# Antibody Fv variants against transmembrane protein 254

The target, transmembrane protein 254 from Patiria miniata: MAEGSAYASYFTLPSLPWMLNILGWFYFLVGGTAFIPHLIPYEYLGPGGTCMRLINIYFPYFAISVFVPGTFAHFLEAMYSWRLCSTKGIEGSAKVKWFLSTTIFGGASLYELVTFKSHRSAHAD

The starting Fv, numbered sequentially along each chain: VH: QVQLVQSGAEMKKPGASVKVSCKASGYTFTDLAIHWVRQAPGQGLEWMGWINPDIGKTNYAQKFQDWVTMTRDTSINTAYMELRLRSDDTAVYYCARLNVGRGNEKTLDWGQGTLVTVSS VL: DIQMTQSPSFLSASVGDRVTITCRASQGIDDDLAWYQQKPGKAPKLLIYAADRLERGVPSRFGGSGSGTEFTLTISSLQPEDFATYYCQQDYDDSLTFGPGTKVEIK

Here is the predicted structure of the unmutated complex.
């Protein structure tokens, strides 16, 4: 009997708007402010950038107190994605892709995996 | 642009085997299953089985269990279907990739087909 | 295995007619049904996926409906180029099953 499913290689990234928002807001702005604020061009980032600069001046640990727990949450979601891939019959390199994508994009990536329908052929008469 | 290019037509005798190739391009070969479907002259489409090119696993339709072997070579992005032929196995053999999009959209992209003629 | 049936097996109609083809599944398959058009000597061409969604480049005269166990393909105004055989196909599980086909001839 063959093991696995026809969908074992299924993988998709989050929507482009979600990816851009997570990369821009969480990693670039919050992460950048947490570790390299001197290199962030806040004046070119609109009101969100100005707000983040002011927050960093008056509450200097705010960015790191968001970024570190947020990154930890992404890893927890990635660990759940690993289990969910096993449940849905996704294996091999696709399972690693889901883990990495969910580590980076968190719930946006996990949403695509949760909503994926996976049925395997039953042993039929 | 996705393309599945199959090997050329074959003429065989009963008892021989045929190995039909299906070369994939325009996408990452290991990402999607390859299905094999045949069509006897004047008849409908008959699913034969699938292969997952990433892990090499197969699932054959019960009718073809013991008669078909599906393999792949990931270095040249090619899937193979080998069938031990009987006199009633004259058909066009298609490969198709199963695409799964967001929202569980499932579609098949087909190869051009390979005619296998079995004659004594 | 999921069994698929189609009716009618054969259909003769005039240009401009409204044509309806029915497909039934032996168990519920949600909306995981596709419709394919096949002309002689050609590979099947996808028309409808997810029971009611039109594939890119397919004329709007084609439409699909249904869910669960009963599905329909409708051609609202039959054209000469619609002479073909039409197949439904389930993609609910990973052992794809096709209907026996409906041959449409133009009078």
């Amino acid at each position: 009997m063959a093991e696995g499913s026809a969908y074992a290689s299924y993988f998709t990234l989050p929507s482009l708007p979600w990816m851009l928002n997570i990369l821009g807001w969480f990693y670039f702005l919050v992460g950048g402010t947490a570790f390299i604020p001197h290199l962030i061009p806040y004046e070119y980032l609109g009101p969100g950038g100005t707000c983040m600069r002011l927050i960093n001046i008056y509450f200097p640990y705010f960015a790191i107190s968001v970024f570190v727990p947020g990154t930890f949450a992404h890893f927890l979601e990635a660990m759940y994605s690993w289990r969910l891939c096993s449940t849905k019959g996704i294996e091999g390199s696709a399972k690693v892709k889901w883990f990495l994508s969910t580590t980076i994009f968190g719930g946006a990536s996990l949403y695509e995996l949760v909503t994926f329908k996976s049925h395997r052929s039953a042993h039929a008469d | 642009q996705v393309q599945l290019v199959q090997s050329g037509a074959e003429m065989k005798k009963p008892g021989a085997s045929v190995k039909v190739s299906c070369k994939a391009s325009g996408y990452t070969f290991t990402d999607l299953a390859i299905h094999w479907v045949r069509q006897a002259p004047g008849q409908g489409l008959e699913w034969m089985g699938w292969i997952n090119p990433d892990i090499g696993k197969t699932n054959y339709a019960q009718k073809f269990q013991d008669w078909v072997t599906m393999t792949r070579d990931t270095s040249i992005n090619t899937a193979y279907m080998e069938l031990r032929l009987r006199s009633d196995d004259t058909a066009v053999y298609y490969c198709a990739r199963l695409n799964v999009g967001r929202g569980n959209e499932k579609t098949l992209d087909w190869g051009q087909g390979t005619l296998v003629t079995v004659s004594s | 295995d999921i069994q698929m049936t189609q009716s009618p097996s054969f259909l003769s109609a005039s240009v401009g007619d409204r044509v309806t083809i029915t497909c039934r599944a032996s168990q519920g398959i949600d909306d995981d049904l596709a419709w394919y058009q096949q002309k002689p000597g050609k590979a099947p061409k996808l028309l409808i996926y997810a029971a009611d969604r039109l594939e890119r480049g397919v004329p709007s005269r084609f439409g699909g409906s249904g869910s669960g166990t009963e599905f329909t393909l409708t051609i609202s105004s039959l054209q000469p180029e619609d002479f073909a055989t039409y197949y439904c196909q389930q993609d609910y599980d990973d052992s794809l099953t096709f209907g026996p086909g409906t041959k449409v001839e133009i009078k």

All structures and binding effects here are model predictions, not experimental findings.

## CDR-H2 and the light-chain loops

The first candidate has serine in place of heavy Trp50, valine in place of heavy Leu98, and asparagine in place of both light Asp32 and Tyr92. In complex with the target, this variant is predicted to be affinity-reducing. Its pose is uncertain, so only the old contacts offer clues. Trp50 covers target Gly4 to Ala6, Leu98 and Tyr92 lie against target Tyr7 and His119, and Asp32 forms a salt bridge with target Lys117. Losing that bulk and charge probably hurts.

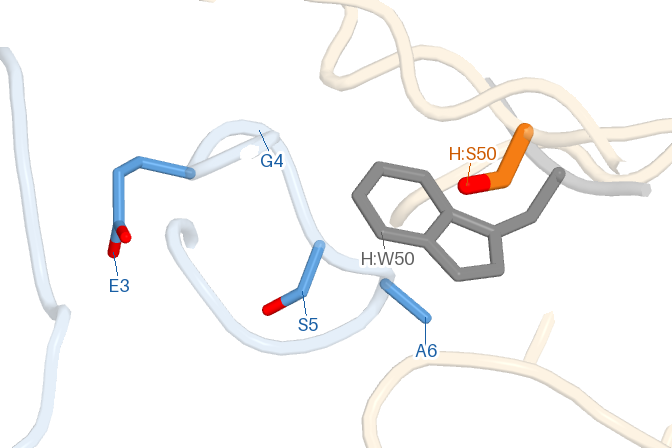
Serine in place of heavy Trp50 near target Gly4, Ser5 and Ala6, with the old side chain gray, the new one orange and the target blue. Dashes in these pictures mark polar contacts in a single prediction; the text follows the consensus of the predictions, so the two can differ.

With glutamate in place of heavy Asp54, glutamine in place of heavy Asn59 and valine in place of light Ser95, the binder is predicted to bind better. Asp54, in CDR-H2, only grazes target Ser9 and Ser93, while glutamate, one carbon longer, hydrogen bonds to both. Gln59 gives up a hydrogen bond to target Ser121, but Val95 now rests against that serine. Extra reach is a plausible explanation, though no swap is isolated. This becomes the parent.

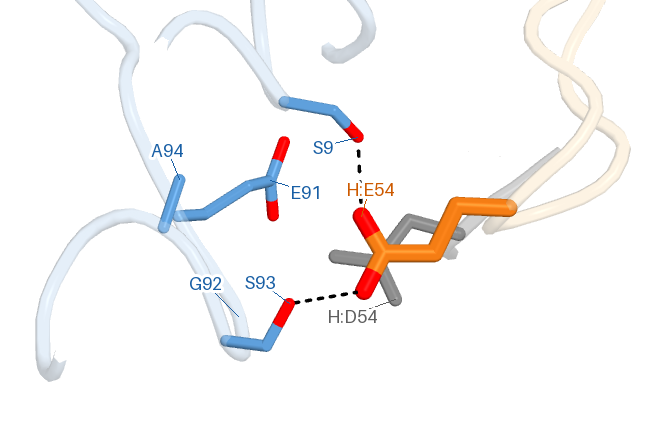
Glutamate in place of heavy Asp54 near target Ser9 and Ser93.

Next come arginine in place of heavy Glu54, proline in place of heavy Lys57, glutamate in place of heavy Asn104 and phenylalanine in place of light Tyr92. The modelled complex seems far more loosely bound, with no reliable pose. Arginine reverses the charge facing the two target serines, and phenylalanine lacks tyrosine's hydroxyl beside target His119. Either could contribute. The parent stays.

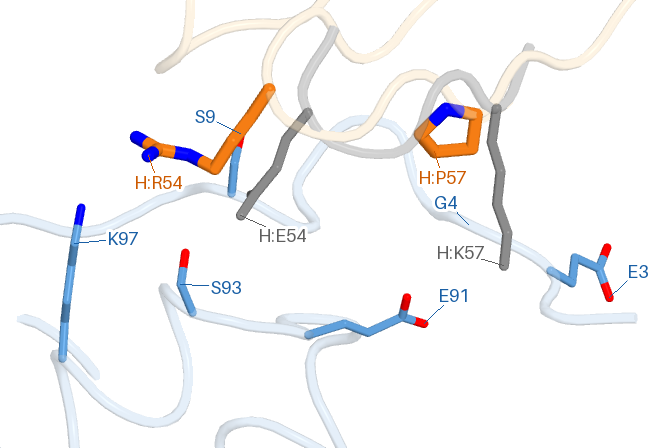
Arginine in place of heavy Glu54 and proline in place of heavy Lys57, near target Ser9, Glu91 and Ser93.

## CDR-L3 and its heavy-chain neighbors

With threonine alone in place of light Asp93, predicted affinity holds steady. Threonine still lies against target His119 and Arg120, but loses contact with target Ser121 and a backbone hydrogen bond to target Tyr7. The negative charge looks dispensable here. The swap is not kept.

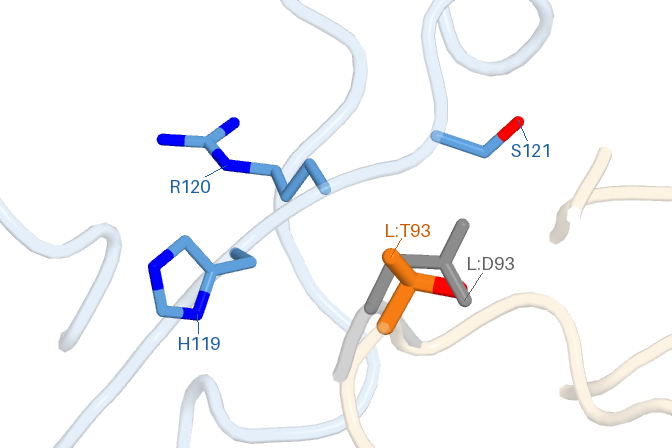
Threonine in place of light Asp93 near target His119, Arg120 and Ser121.

Asparagine in place of heavy Asp31, aspartate in place of heavy Asn104, phenylalanine in place of light Tyr92 and proline in place of light Val95 are together predicted to be very unfavorable for binding. No dependable pose emerges. In the parent, Asn104 of CDR-H3 hydrogen bonds to the backbone of target Thr115 and Lys117. Aspartate has a similar shape but no side-chain donor, which may matter.

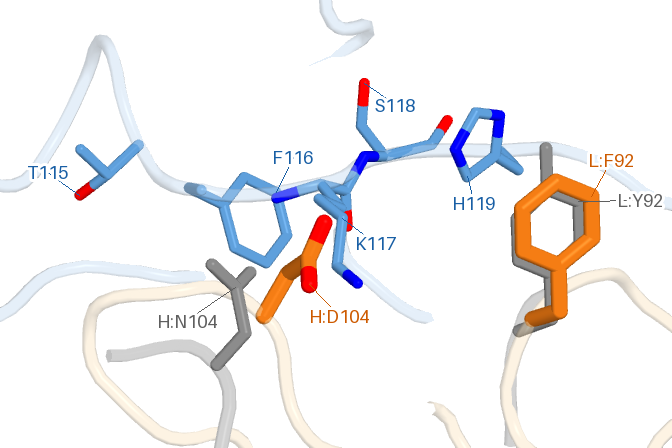
Aspartate in place of heavy Asn104 and phenylalanine in place of light Tyr92, laid onto the parent's pose near target Thr115 to His119.

For serine in place of heavy Thr30, lysine in place of heavy Ala33 and valine in place of light Asp94, the prediction against this target is strongly unfavorable. The model cannot place the binder convincingly. Ala33, in CDR-H1, sits against target Ala6, where lysine may not fit. Valine also has no side-chain acceptor to maintain Asp94's hydrogen bond to the backbone of target Ser121.

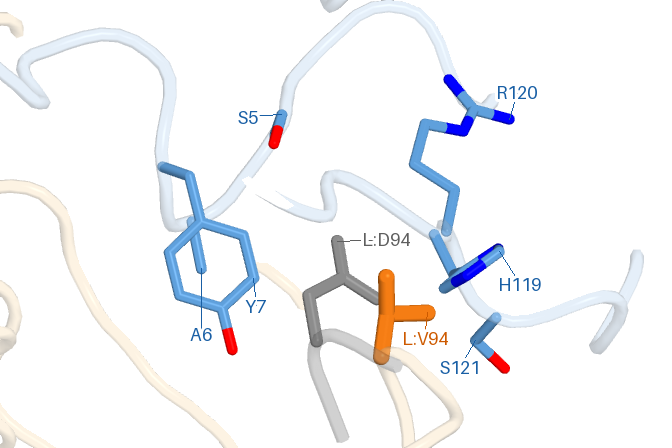
Valine in place of light Asp94, laid onto the parent's pose near target Ala6, Tyr7 and Ser121.

## CDR-H3 and the surrounding loops

Another variant has tryptophan in place of both heavy Leu98 and Asn104, threonine in place of heavy Gly101 and serine in place of light Tyr92. It is predicted to be sharply affinity-reducing, and its pose is unresolved. Two large rings may crowd CDR-H3 against target Tyr7 and Phe116, while serine strips away the ring that meets target His119.

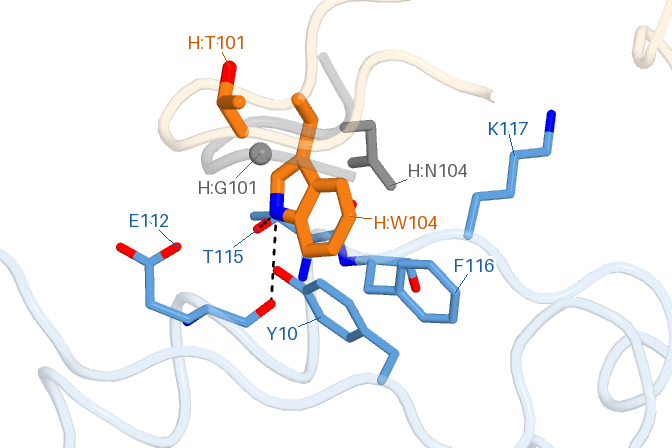
Tryptophan in place of heavy Asn104 and threonine in place of heavy Gly101, near target Tyr10, Phe116 and Lys117.

As for phenylalanine in place of Asp31, valine in place of Trp50, histidine in place of Asn52 and methionine in place of Leu98, all heavy, the binder is expected to bind much worse. Again the pose is doubtful. Asp31 and Asn52 only brush the target, so I suspect the loss of Trp50's broad face over target Gly4 to Ala6, although the added rings could also clash.

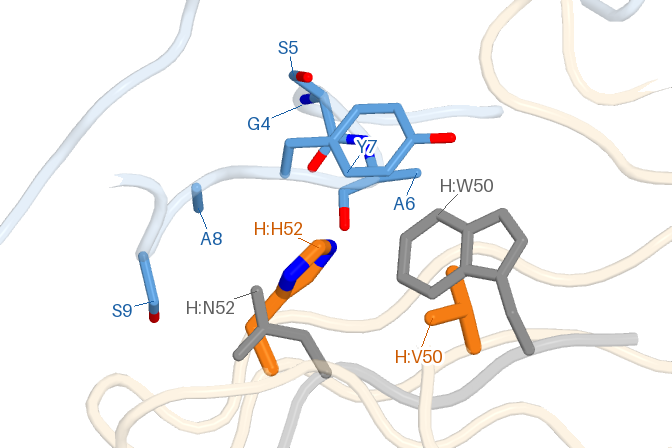
Histidine in place of heavy Asn52 and valine in place of heavy Trp50, near target Gly4 to Ser9.

With just valine in place of heavy Arg102, the predicted complex seems more loosely bound. Arginine forms a salt bridge with target Glu112 and hydrogen bonds to the backbone of target Leu13 and Pro14. Valine makes no lasting contact. As a single swap, this is good evidence that the position needs a long, positively charged donor.

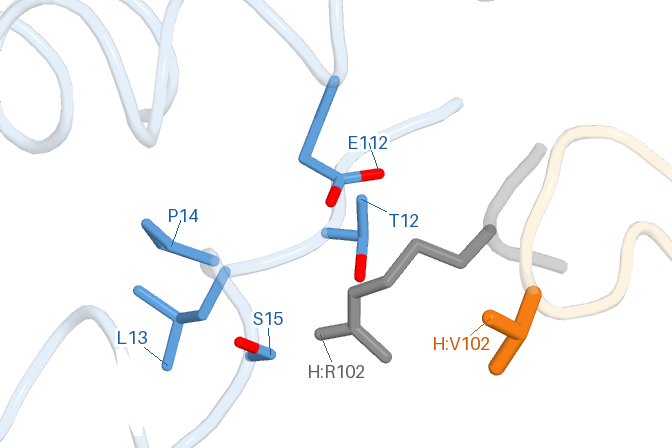
Valine in place of heavy Arg102 near target Leu13, Pro14 and Glu112.

With asparagine in place of heavy Asp31 and tyrosine in place of both heavy Arg102 and Lys106, predicted affinity goes down. The pose shifts. Asn31 bonds to the backbone of target Phe11, and Tyr106 leaves target Tyr7 for Phe116 and Lys117. However, Tyr102 holds nothing, and light Asp30 loses its salt bridge to target Lys117. The new contacts apparently cannot repay two lost charge pairs.

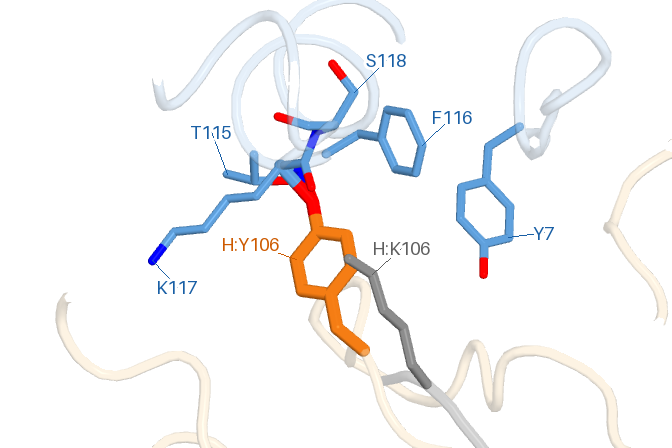
Tyrosine in place of heavy Lys106 near target Tyr7, Phe116 and Lys117.

## The CDR-H2 tip and the third loops

Serine in place of heavy Ile55 is predicted to be favorable for binding. Isoleucine lies against target Glu91, whereas serine has no consistent partner. Removing a greasy group from beside a carboxylate may help. Light Asp94 also regains contact with target Ala6, but it does so in the neutral Thr93 candidate too, so the contacts don't fully explain the gain. This is the new parent.

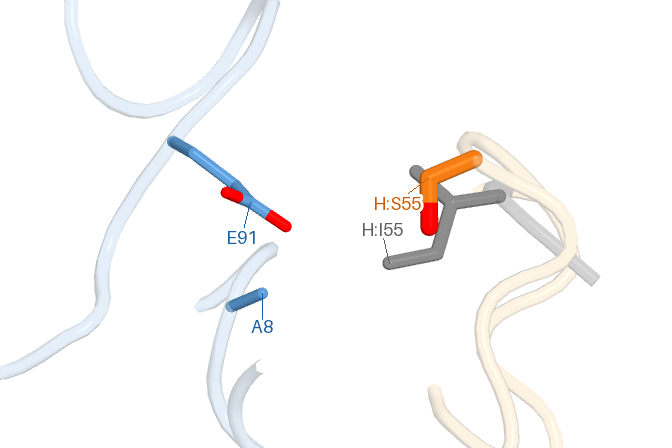
Serine in place of heavy Ile55 near target Ala8 and Glu91.

For arginine in place of heavy Asn104, leucine in place of light Asp91 and proline in place of light Tyr92, the computed effect is unfavorable. Leu91 and Pro92 make backbone hydrogen bonds to target Tyr7 and His119. But Arg104 loses asparagine's hold on target Thr115 to Lys117, and light Asp31 loses its salt bridge to that lysine, which probably outweighs those bonds.

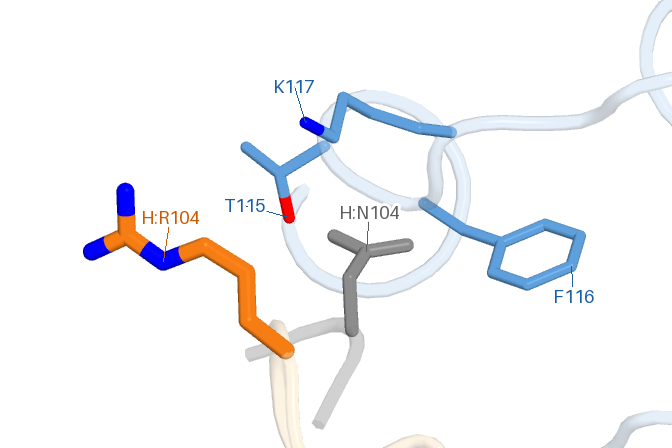
Arginine in place of heavy Asn104 near target Thr115, Phe116 and Lys117.

The variant with leucine in place of heavy Ala33, histidine in place of heavy Glu54, tyrosine in place of heavy Arg102 and phenylalanine in place of light Asp94 is predicted to be severely affinity-reducing. It yields no trustworthy pose. Three charged hydrogen-bonding groups disappear at once, and two larger side chains may crowd target Ala6.

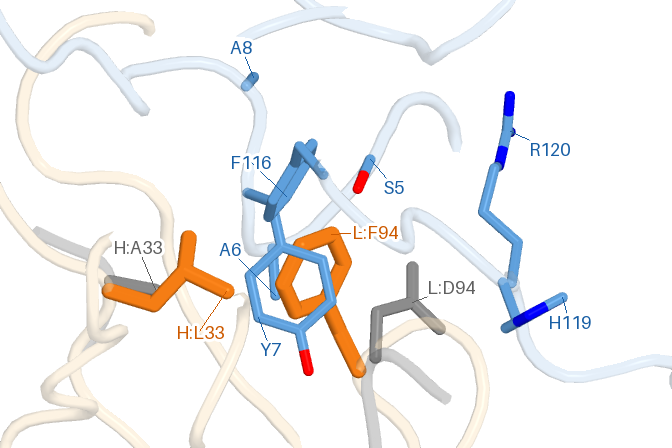
Phenylalanine in place of light Asp94 and leucine in place of heavy Ala33, laid onto the parent's pose near target Ala6 and Tyr7.

## Around target Ala6 and Tyr7

With asparagine in place of heavy Leu32, tyrosine in place of heavy Leu98, asparagine in place of light Asp91 and threonine in place of light Asp93, the binder is predicted to bind better. Tyr98 meets target Ala6, whereas leucine met Tyr7. Neither asparagine has a stable contact, and Thr93 lies along target His119 to Ser121. Heavy Arg102 gains a hydrogen bond to target Thr12, and heavy Lys106 engages target Phe116 and Lys117, so CDR-H3 may be better seated. No single swap can take the credit, and all four pass into the parent.

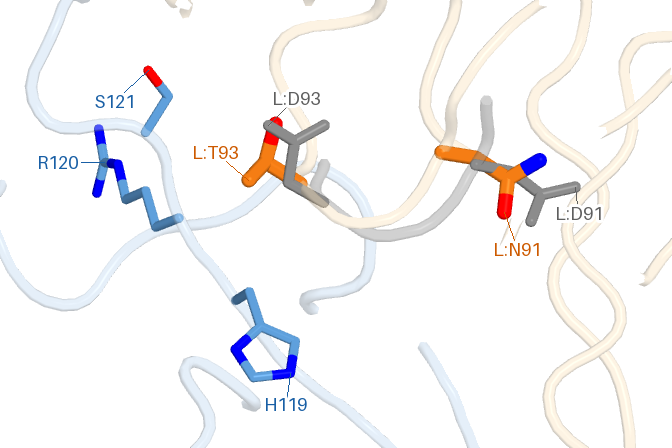
Threonine in place of light Asp93 and asparagine in place of light Asp91, with target His119, Arg120 and Ser121.

With isoleucine in place of heavy Arg102, glycine in place of heavy Asn104 and lysine in place of light Asp94, the modelled complex seems much more loosely bound. The pose is unsettled. The likely cost is losing the partner for target Glu112, along with side chains that bond to the target backbone around Ala6 and Lys117.

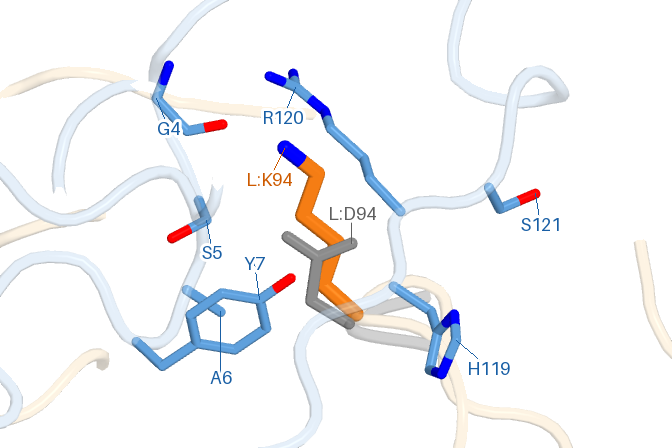
Lysine in place of light Asp94, laid onto the parent's pose near target Ala6, Tyr7 and Arg120.

With methionine in place of Trp50, asparagine in place of Gln59 and tyrosine in place of Asn104, all heavy, predicted affinity drops. Met50 keeps target Ser5 but loses Ala6, and Asn59, like glutamine, only skims the target. Tyr104 makes none of asparagine's contacts, which again suggests that a compact amide suits this spot. The parent stands.

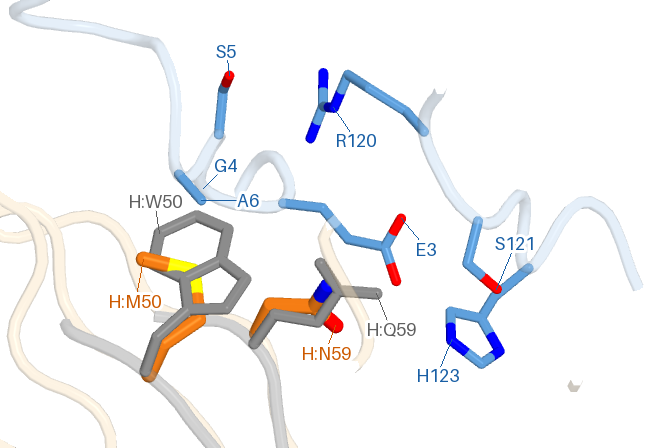
Methionine in place of heavy Trp50 and asparagine in place of heavy Gln59, with target Ser5, Ala6 and Ser121.

## What the predictions favor

The best design carries heavy Asn32, Glu54, Ser55, Gln59 and Tyr98, plus light Asn91, Thr93 and Val95. It is predicted to bind far better than the starting Fv, with moderate confidence in the interface.

Its sequence: VH: QVQLVQSGAEMKKPGASVKVSCKASGYTFTDNAIHWVRQAPGQGLEWMGWINPESGKTQYAQKFQDWVTMTRDTSINTAYMELRLRSDDTAVYYCARYNVGRGNEKTLDWGQGTLVTVSS VL: DIQMTQSPSFLSASVGDRVTITCRASQGIDDDLAWYQQKPGKAPKLLIYAADRLERGVPSRFGGSGSGTEFTLTISSLQPEDFATYYCQQNYTDVLTFGPGTKVEIK

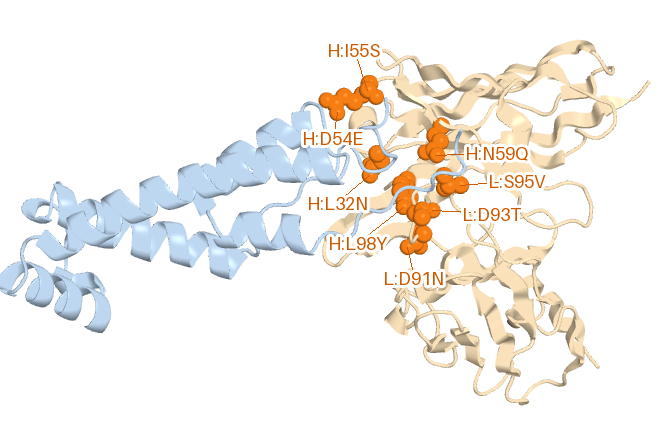
The final complex, with the target pale blue, the binder pale orange and side chains that differ from the start as orange spheres.

The predictions favor a binder that holds the target's N-terminal loop and its Glu112 to Ser121 stretch together. The clearest preferences come from single swaps: arginine at heavy 102, facing target Glu112, and a small polar residue at heavy 55, near target Glu91. Light 93 accepts aspartate or threonine.

Combined swaps give more tentative support to glutamate at heavy 54 for target Ser9 and Ser93, and to asparagine at heavy 104 for the backbone of target Thr115 and Lys117. Target Ala6 appears to suit heavy Trp50, Tyr98 and a small Ala33, together with light Asp94. Light Asp30, Asp31 and Asp32 pair with target Lys117, and light Tyr92 covers target His119.

Avoid trading those salt bridges and backbone hydrogen bonds for hydrophobic bulk, shrinking heavy Trp50 or enlarging heavy Ala33.